Q: Which residue stands out at this site?

A: An isoleucine on a target helix, flanked by leucine and phenylalanine. The target is a Paenibacillus iron-sulfur cluster biosynthesis family protein, and the binder is a nanobody. All structures and binding changes here are predicted, not measured.

Q: The target sequence is: MTLTSSASEQLAKRLGGHPGTLRLVYDSEGCGCAVDGVAALWITGAPENGDVSVADGPPAGIWIDPRQLIFFEDNVKLDYREHARSFRLYSDNQIYSGSLSVIDRRPAPIV

The starting nanobody is: EVQLVESGGGLVQAGGSLRLSCAASGFVPGIKLSYWYRQAPGKEREWVAAITSGGRAYYADSVKGRFTISRDNSKNTVYLQMNSLKPEDTAVYYCNVAMLINPHSPDEYWGQGTQVTVSS

Predicted complex (target, then binder):
């Protein structure tokens, strides 16, 4: 998995100067609504036990549950399109998301 | 139907090496992912390694640097080279292959397992 410089810069903004890691997920478990799986990025405090690295960043490492590797190709790219204000997750063969969700699941910082 | 045949298990002394093989047969033109799992007595089955159809390999931390997963696409065979074996590596090793035929749920196939025993 590779990141464009625009994607890296935008992810750094979403981290907000706080420590974090990213988790690539294939989310089929929404709020209990049955929906076909969708790709998303989660900002977390640390990688989950058993996760593997798929990118080093910058700004942070991207990790995945090895059971979810089947949903993604080896050469997936992440870009941020400034004029559309959205992340695009794609490969040479397909678009996984034209508007990839980035969800911060870290607890609010304590002052 | 995919059938998996595992081989290469056995008894080995600590510090030794073994090579496991998993041969797939049946009508499957493209396996997307191949895994090795292991299960020690009284423990849950744990993931060990994965290799993608593109040849990218992933490892659990407990085996990284000691184990190498590889595949031979011409033989539909996946290998696990196990070096610097420890008594803690003693387990039944299972081959698992996954295909994304249904976009909601991948199909998975499991081998019967091969015993690896590492004596101290």
């Amino acid at each position: 998995m590779t990141l464009t410089s625009s994607a890296s810069e935008q992810l750094a903004k979403r981290l907000g100067g706080h420590p974090g890691t990213l988790r690539l997920v294939y989310d089929s478990e929404g709020c209990g609504c049955a929906v076909d799986g969708v790709a998303a990025l989660w900002i977390t405090g640390a990688p989950e036990n058993g996760d593997v690295s798929v990118a080093d960043g910058p700004p942070a490492g991207i990790w995945i549950d090895p059971r979810q590797l089947i949903f993604f190709e080896d050469n997936v790219k992440l870009d941020y399109r400034e004029h559309a204000r959205s992340f695009r997750l794609y490969s040479d063969n397909q678009i996984y998301s034209g508007s990839l969700s980035v969800i911060d699941r870290r607890p609010a910082p304590i002052v | 139907e995919v059938q998996l045949v595992e081989s290469g298990g056995g008894l080995v002394q600590a510090g030794g090496s073994l090579r496991l093989s998993c041969a797939a047969s049946g009508f499957v033109p493209g396996i997307k992912l191949s895994y090795w799992y292991r299960q020690a007595p009284g423990k849950e089955r744990e993931w060990v390694a994965a290799i993608t159809s593109g040849g990218r390999a992933y490892y659990a931390d407990s085996v990284k640097g000691r184990f190498t997963i590889s595949r031979d696409n011409s033989k539909n065979t996946v290998y696990l080279q196990m070096n610097s074996l420890k008594p803690e590596d003693t387990a039944v090793y299972y081959c698992n292959v996954a295909m994304l035929i249904n976009p909601h749920s991948p199909d998975e196939y499991w081998g019967q397992g091969t015993q690896v025993t590492v004596s101290s």

How do they meet?

A: Numbering each chain sequentially, the nanobody covers the target's helical Pro66, Arg67, Leu69, Ile70 and Phe71, strand residues Val52 and Val54, and loop residues Asp36 and Asp74. Every swap is in the nanobody, and the residues it contacts are the target's.

Q: Tyr58 in CDR2 packs against Val52, Val54 and Leu69, while Met99 in CDR3 grazes Ile70. Do Tyr58 to Leu and Met99 to Val improve the fit?

A: No, predicted binding is far worse, and no reliable pose emerges. Leucine may cover that hydrophobic patch poorly, but either swap could be responsible.

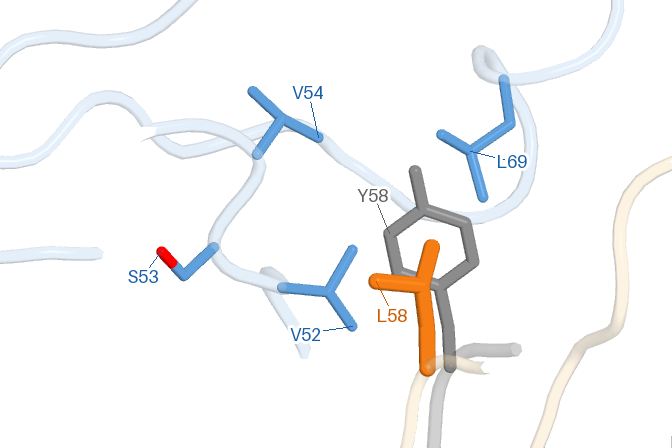
Tyr58 to Leu beside Val52, Ser53, Val54 and Leu69, with the old side chain gray, the new one orange and target residues blue. In every panel, a dashed line is a polar contact in that particular model; the text follows the consensus of the predictions, so the two can differ.

Q: Pro29 in CDR1 and Ile101 in CDR3 make no lasting contact. Is there any penalty from Pro29 to Ser with Ile101 to Val?

A: None; the prediction is a bonus, and this candidate becomes the current lead. Neither new residue engages the target, and Tyr58 slips off Val54, so contacts don't explain the gain.

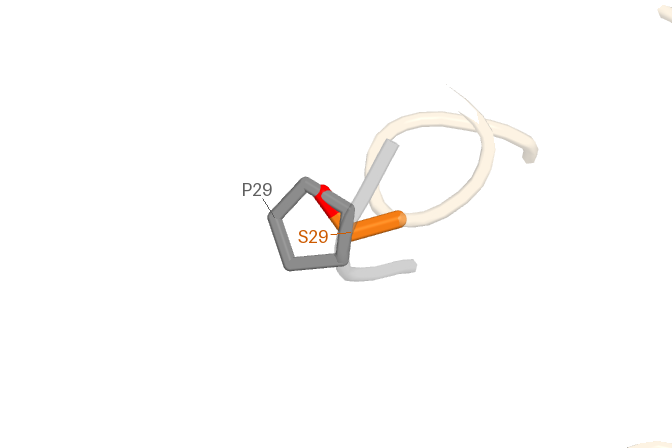
Pro29 to Ser, with no target residue close enough to draw.

Q: Ala98 in CDR3 just brushes Ile70. What does Ala98 to Phe do to affinity?

A: It leaves predicted affinity about unchanged, so alanine stays. The ring packs against Ile70, but the nanobody's Leu100 loses Ile70 and its Pro106 loses Phe71, which suggests an even trade.

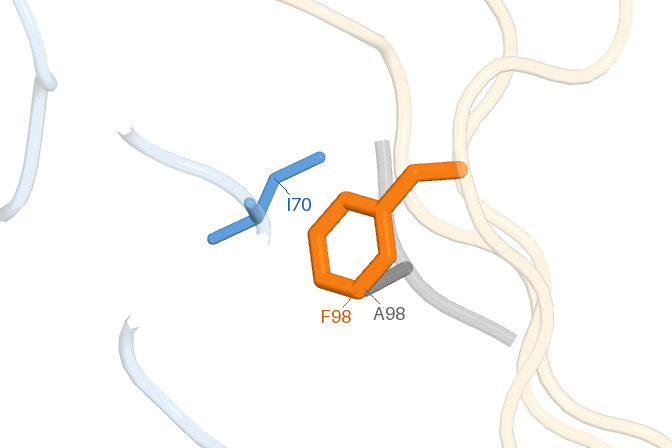
Ala98 to Phe beside target Ile70.

Q: Gly55 in CDR2 lightly touches Asp74. How does Gly55 to Gln compare with the current lead?

A: It probably matches the lead and is not kept. Glutamine finds no steady partner, and the pose shifts. The nanobody's Arg56 hydrogen-bonds to the Val54 backbone, while its Ala98 and Val101 replace Leu100 against Ile70, apparently for no net benefit.

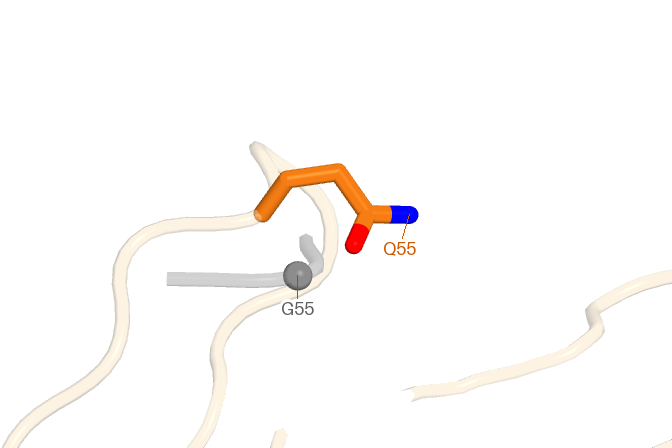
Gly55 to Gln, with no target residue within drawing range.

Q: In the current lead, Tyr58 rests on Val52 and Leu69. Is Tyr58 to Gln expected to keep, gain or lose binding?

A: It is likely to lose a great deal, and no dependable pose is found. This swap stands alone, so the tyrosine matters. A flexible, polar amide is presumably a poor substitute for a broad ring over hydrophobic side chains.

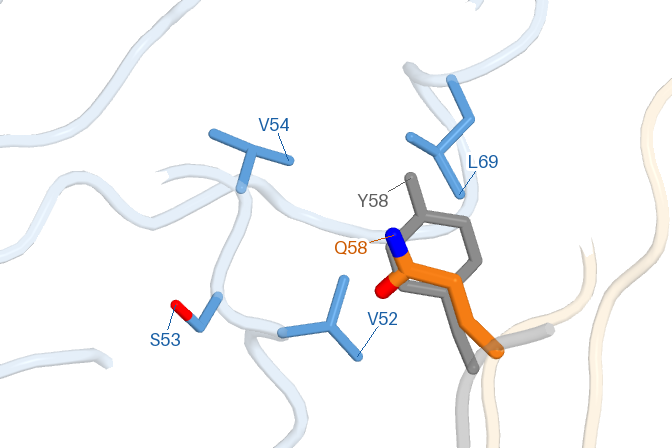
Tyr58 to Gln beside target Val52, Ser53, Val54 and Leu69.

Q: Leu33 in CDR1 packs against Leu69 and Ile70. Is binding preserved with Leu33 to Val?

A: Preserved and improved in the prediction, making this the current lead. Valine keeps both contacts, and the nanobody's Tyr35 gains packing on Pro66, though its Thr52 loses packing on Asp74. The shorter side chain may let the helix settle more snugly.

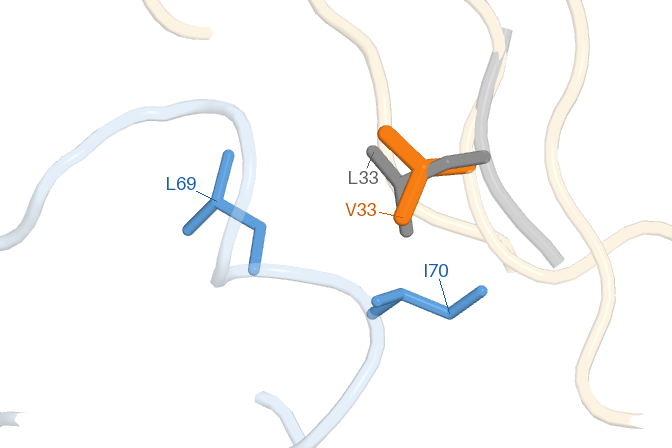
Leu33 to Val beside target Leu69 and Ile70.

Q: Asn102 in CDR3 has no regular partner. Does Asn102 to Thr improve complementarity?

A: No, predicted binding is about unchanged, and asparagine stays. Threonine also lacks a partner, which may explain the indifference, although neighboring Pro103 now packs against target Asp36.

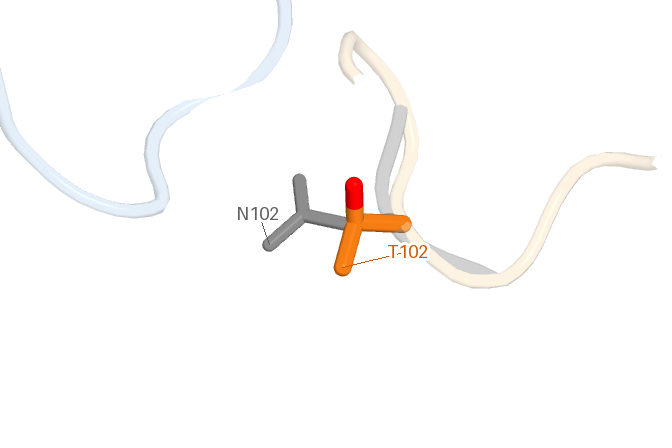
Asn102 to Thr, with no target residue near enough to show.

Q: Pro103 skims the target's Tyr26 and Phe71. Does Pro103 to Ala carry a penalty?

A: None is predicted, and no bonus either, so proline remains. The alanine backbone hydrogen-bonds to Tyr26, but added loop flexibility might offset that.

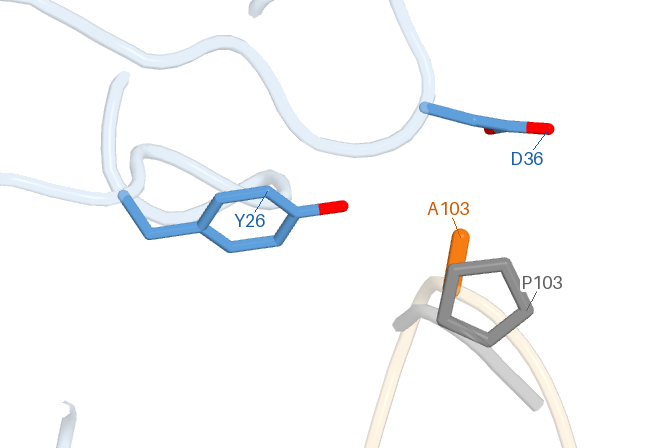
Pro103 to Ala beside target Tyr26 and Asp36.

Q: In CDR2, Ala50 grazes Leu69, and Arg56 brushes Met1, Ser53, Val54 and Asp74. What do Ala50 to Phe and Arg56 to Met do to affinity?

A: They lower predicted affinity sharply, leaving no trustworthy pose. The ring may crowd Leu69, or removing a positive charge near Asp74 may hurt; the two cannot be separated.

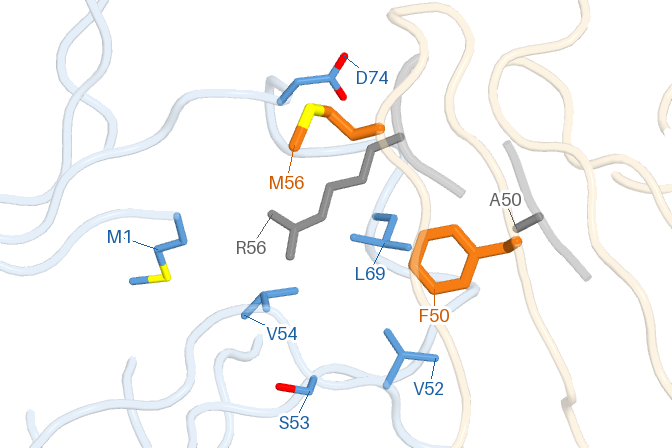
Ala50 to Phe and Arg56 to Met beside target Met1, Val52, Ser53, Val54, Leu69 and Asp74.

Q: Ser105 and Asp107 in CDR3 have no steady hold on the target. How does Ser105 to Thr with Asp107 to Glu compare?

A: It probably outperforms the current lead, and replaces it. Neither new residue makes a lasting contact, but the nanobody's His104 now hydrogen-bonds to Tyr26 and packs against Asp36. The pair may help by positioning the loop.

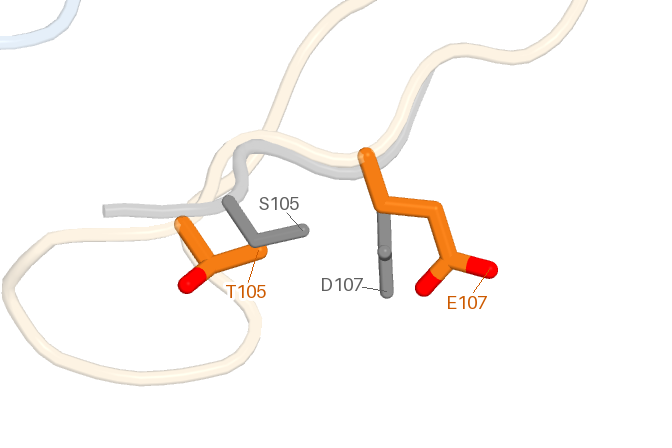
Ser105 to Thr and Asp107 to Glu, with no target residue close enough to draw.

Q: Tyr35 in CDR1 packs against Pro66 and hydrogen-bonds to its backbone. Tyr58 now covers Val52, Val54 and Leu69. Should Tyr35 to Leu with Tyr58 to Trp keep, gain or lose binding?

A: It is likely to lose binding. Leucine has no hydroxyl for that bond and hardly reaches Pro66. Tryptophan keeps Val52 and Leu69 and bonds to the Ser53 backbone, leaving Val54 to the nanobody's Arg56. The binder also loses Lys32's packing on Ile70 and His104's bond to Tyr26. The losses apparently outweigh the gains, with neither swap isolated.

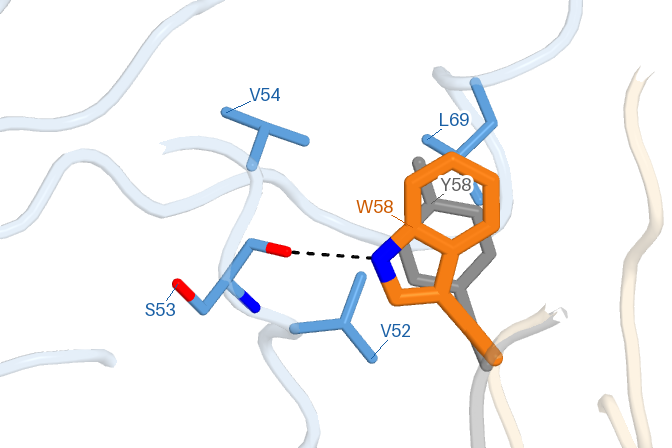
Tyr58 to Trp beside target Val52, Ser53, Val54 and Leu69.

Q: Leu100 in CDR3 lies against Ile70 and Phe71, and Tyr58 has those same partners. Is binding preserved with Tyr58 to Pro and Leu100 to Met?

A: No, predicted binding is greatly reduced. Methionine keeps the leucine's contacts, while proline reaches only Val52. That points toward the missing aromatic ring, without clearing methionine.

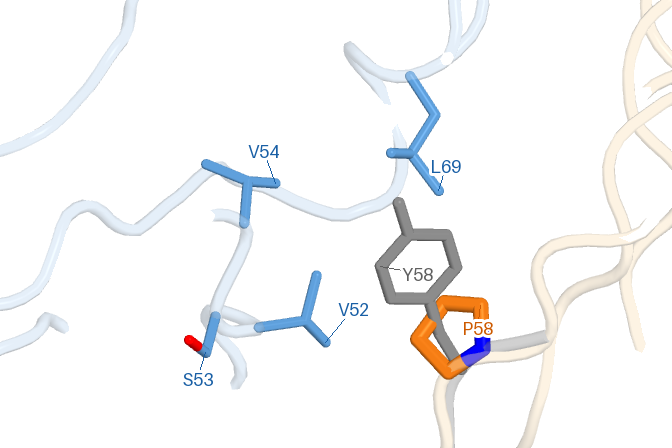
Tyr58 to Pro beside target Val52, Ser53, Val54 and Leu69.

Q: From those same lead contacts, do Tyr58 to His and Leu100 to Val improve the fit?

A: No, modelled binding worsens greatly. Histidine keeps Val52 and Leu69 but misses Val54, valine keeps Ile70 but misses Phe71, and the binder's His104 loses its bond to Tyr26. Both replacements may be too small for their hydrophobic patches.

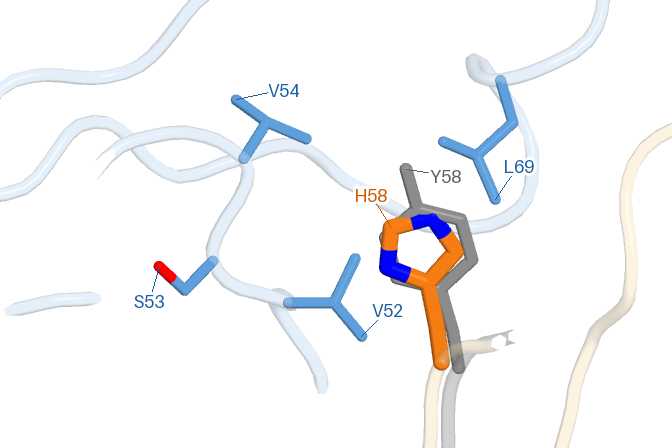
Tyr58 to His beside target Val52, Ser53, Val54 and Leu69.

Q: Tyr58 spans its usual patch, and Met99 grazes Ile70. Is there a penalty from Tyr58 to Phe with Met99 to Ile?

A: Yes, a penalty is predicted. Phenylalanine retains the tyrosine's packing and isoleucine still grazes Ile70, so contacts don't explain it. The missing hydroxyl or the branched residue at 99 could be responsible.

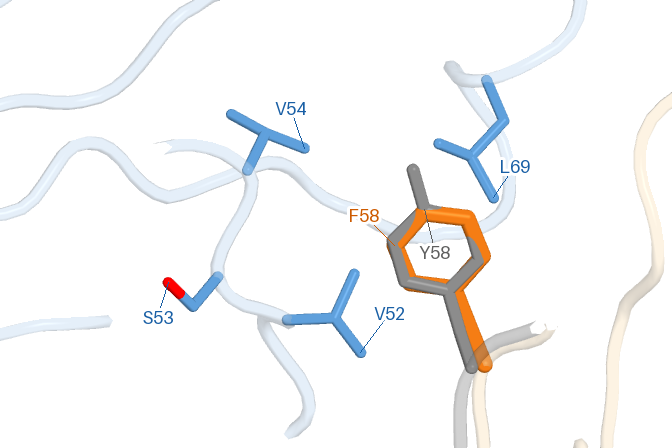
Tyr58 to Phe beside target Val52, Ser53, Val54 and Leu69.

Q: Gly54 in CDR2 has only a glancing contact with Asp74. What does Gly54 to Thr do to affinity?

A: It lowers predicted affinity. Threonine hydrogen-bonds to Asp74, and the binder gains packing from Tyr35 on Arg67 and Thr52 on Asp74, but Tyr58 loses target Val54. Glycine may permit a loop shape worth more than the added bond.

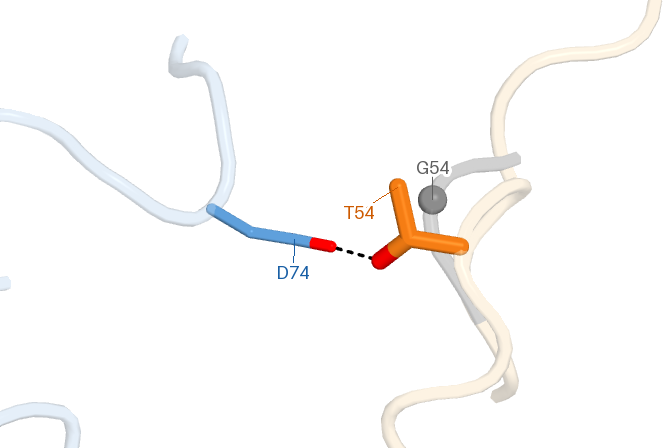
Gly54 to Thr beside target Asp74.

Q: Val33 packs against Leu69 and Ile70, and Leu100 against Ile70 and Phe71. How does Val33 to Pro with Leu100 to Ser compare?

A: It probably underperforms the current lead by far, and yields no convincing pose. Proline may distort the backbone, and small, polar serine offers little hydrophobic cover. Either could undo the grip on the helix.

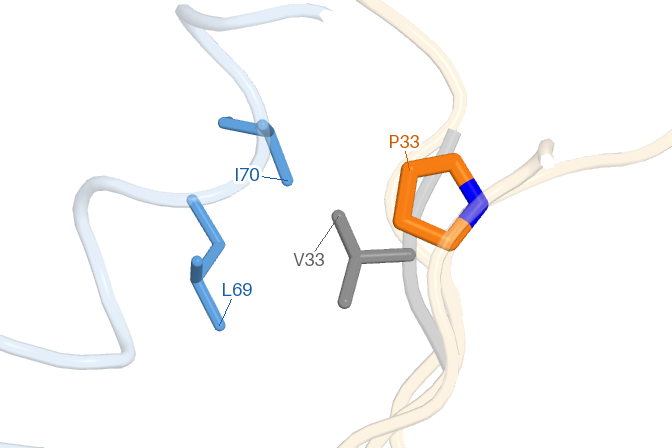
Val33 to Pro beside target Leu69 and Ile70.

Q: Thr52 in CDR2 hydrogen-bonds to Asp74, and Ala98 brushes Ile70. Should Thr52 to Ile with Ala98 to Ser keep, gain or lose binding?

A: It is likely to lose heavily. Isoleucine packs against Asp74 but cannot hydrogen-bond to it, while serine still only brushes Ile70. Depriving the carboxylate of its partner is the likelier cause, though serine may contribute.

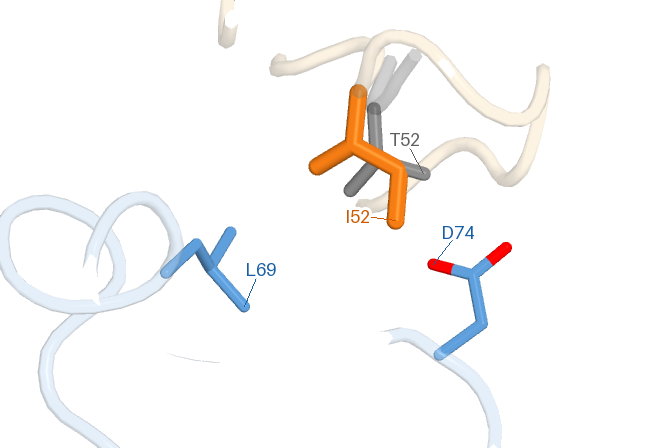
Thr52 to Ile beside target Leu69 and Asp74.

Q: Which design is best overall?

A: The one carrying Pro29 to Ser, Leu33 to Val, Ile101 to Val, Ser105 to Thr and Asp107 to Glu. It is predicted to bind far better than the start, with moderate confidence in its interface.

Its sequence is: EVQLVESGGGLVQAGGSLRLSCAASGFVSGIKVSYWYRQAPGKEREWVAAITSGGRAYYADSVKGRFTISRDNSKNTVYLQMNSLKPEDTAVYYCNVAMLVNPHTPEEYWGQGTQVTVSS

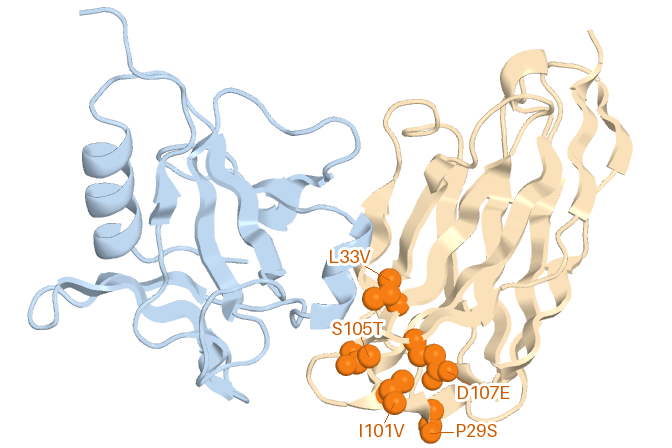
The final complex, with the target pale blue, the binder pale orange and the changed side chains as orange spheres.

Q: What does this target want from a binder?

A: The predictions favor hydrophobic cover for its helix at Leu69, Ile70 and Phe71, supplied by a compact Val33, Leu100, Pro106 and the Lys32 side chain. They favor Tyr58 across the target's Val52, Val54 and Leu69, with framework Trp47 packing on Val52 and Pro66. Every candidate replacing Tyr58 fares worse, with smaller losses in those keeping a large aromatic ring, although most carry another swap.

At the polar contacts, they favor Tyr35 bonding to the target's Pro66 backbone, Thr52 to its Asp74, and His104 to its Tyr26. Modest swaps in loop residues without direct contacts can also help.

They argue against replacing the binder's Gly54 with threonine and, less certainly because the swaps come paired, against shrinking Leu100, enlarging Ala50 or removing the hydroxyls at 35 and 52. An added contact alone is no reason to expect tighter binding.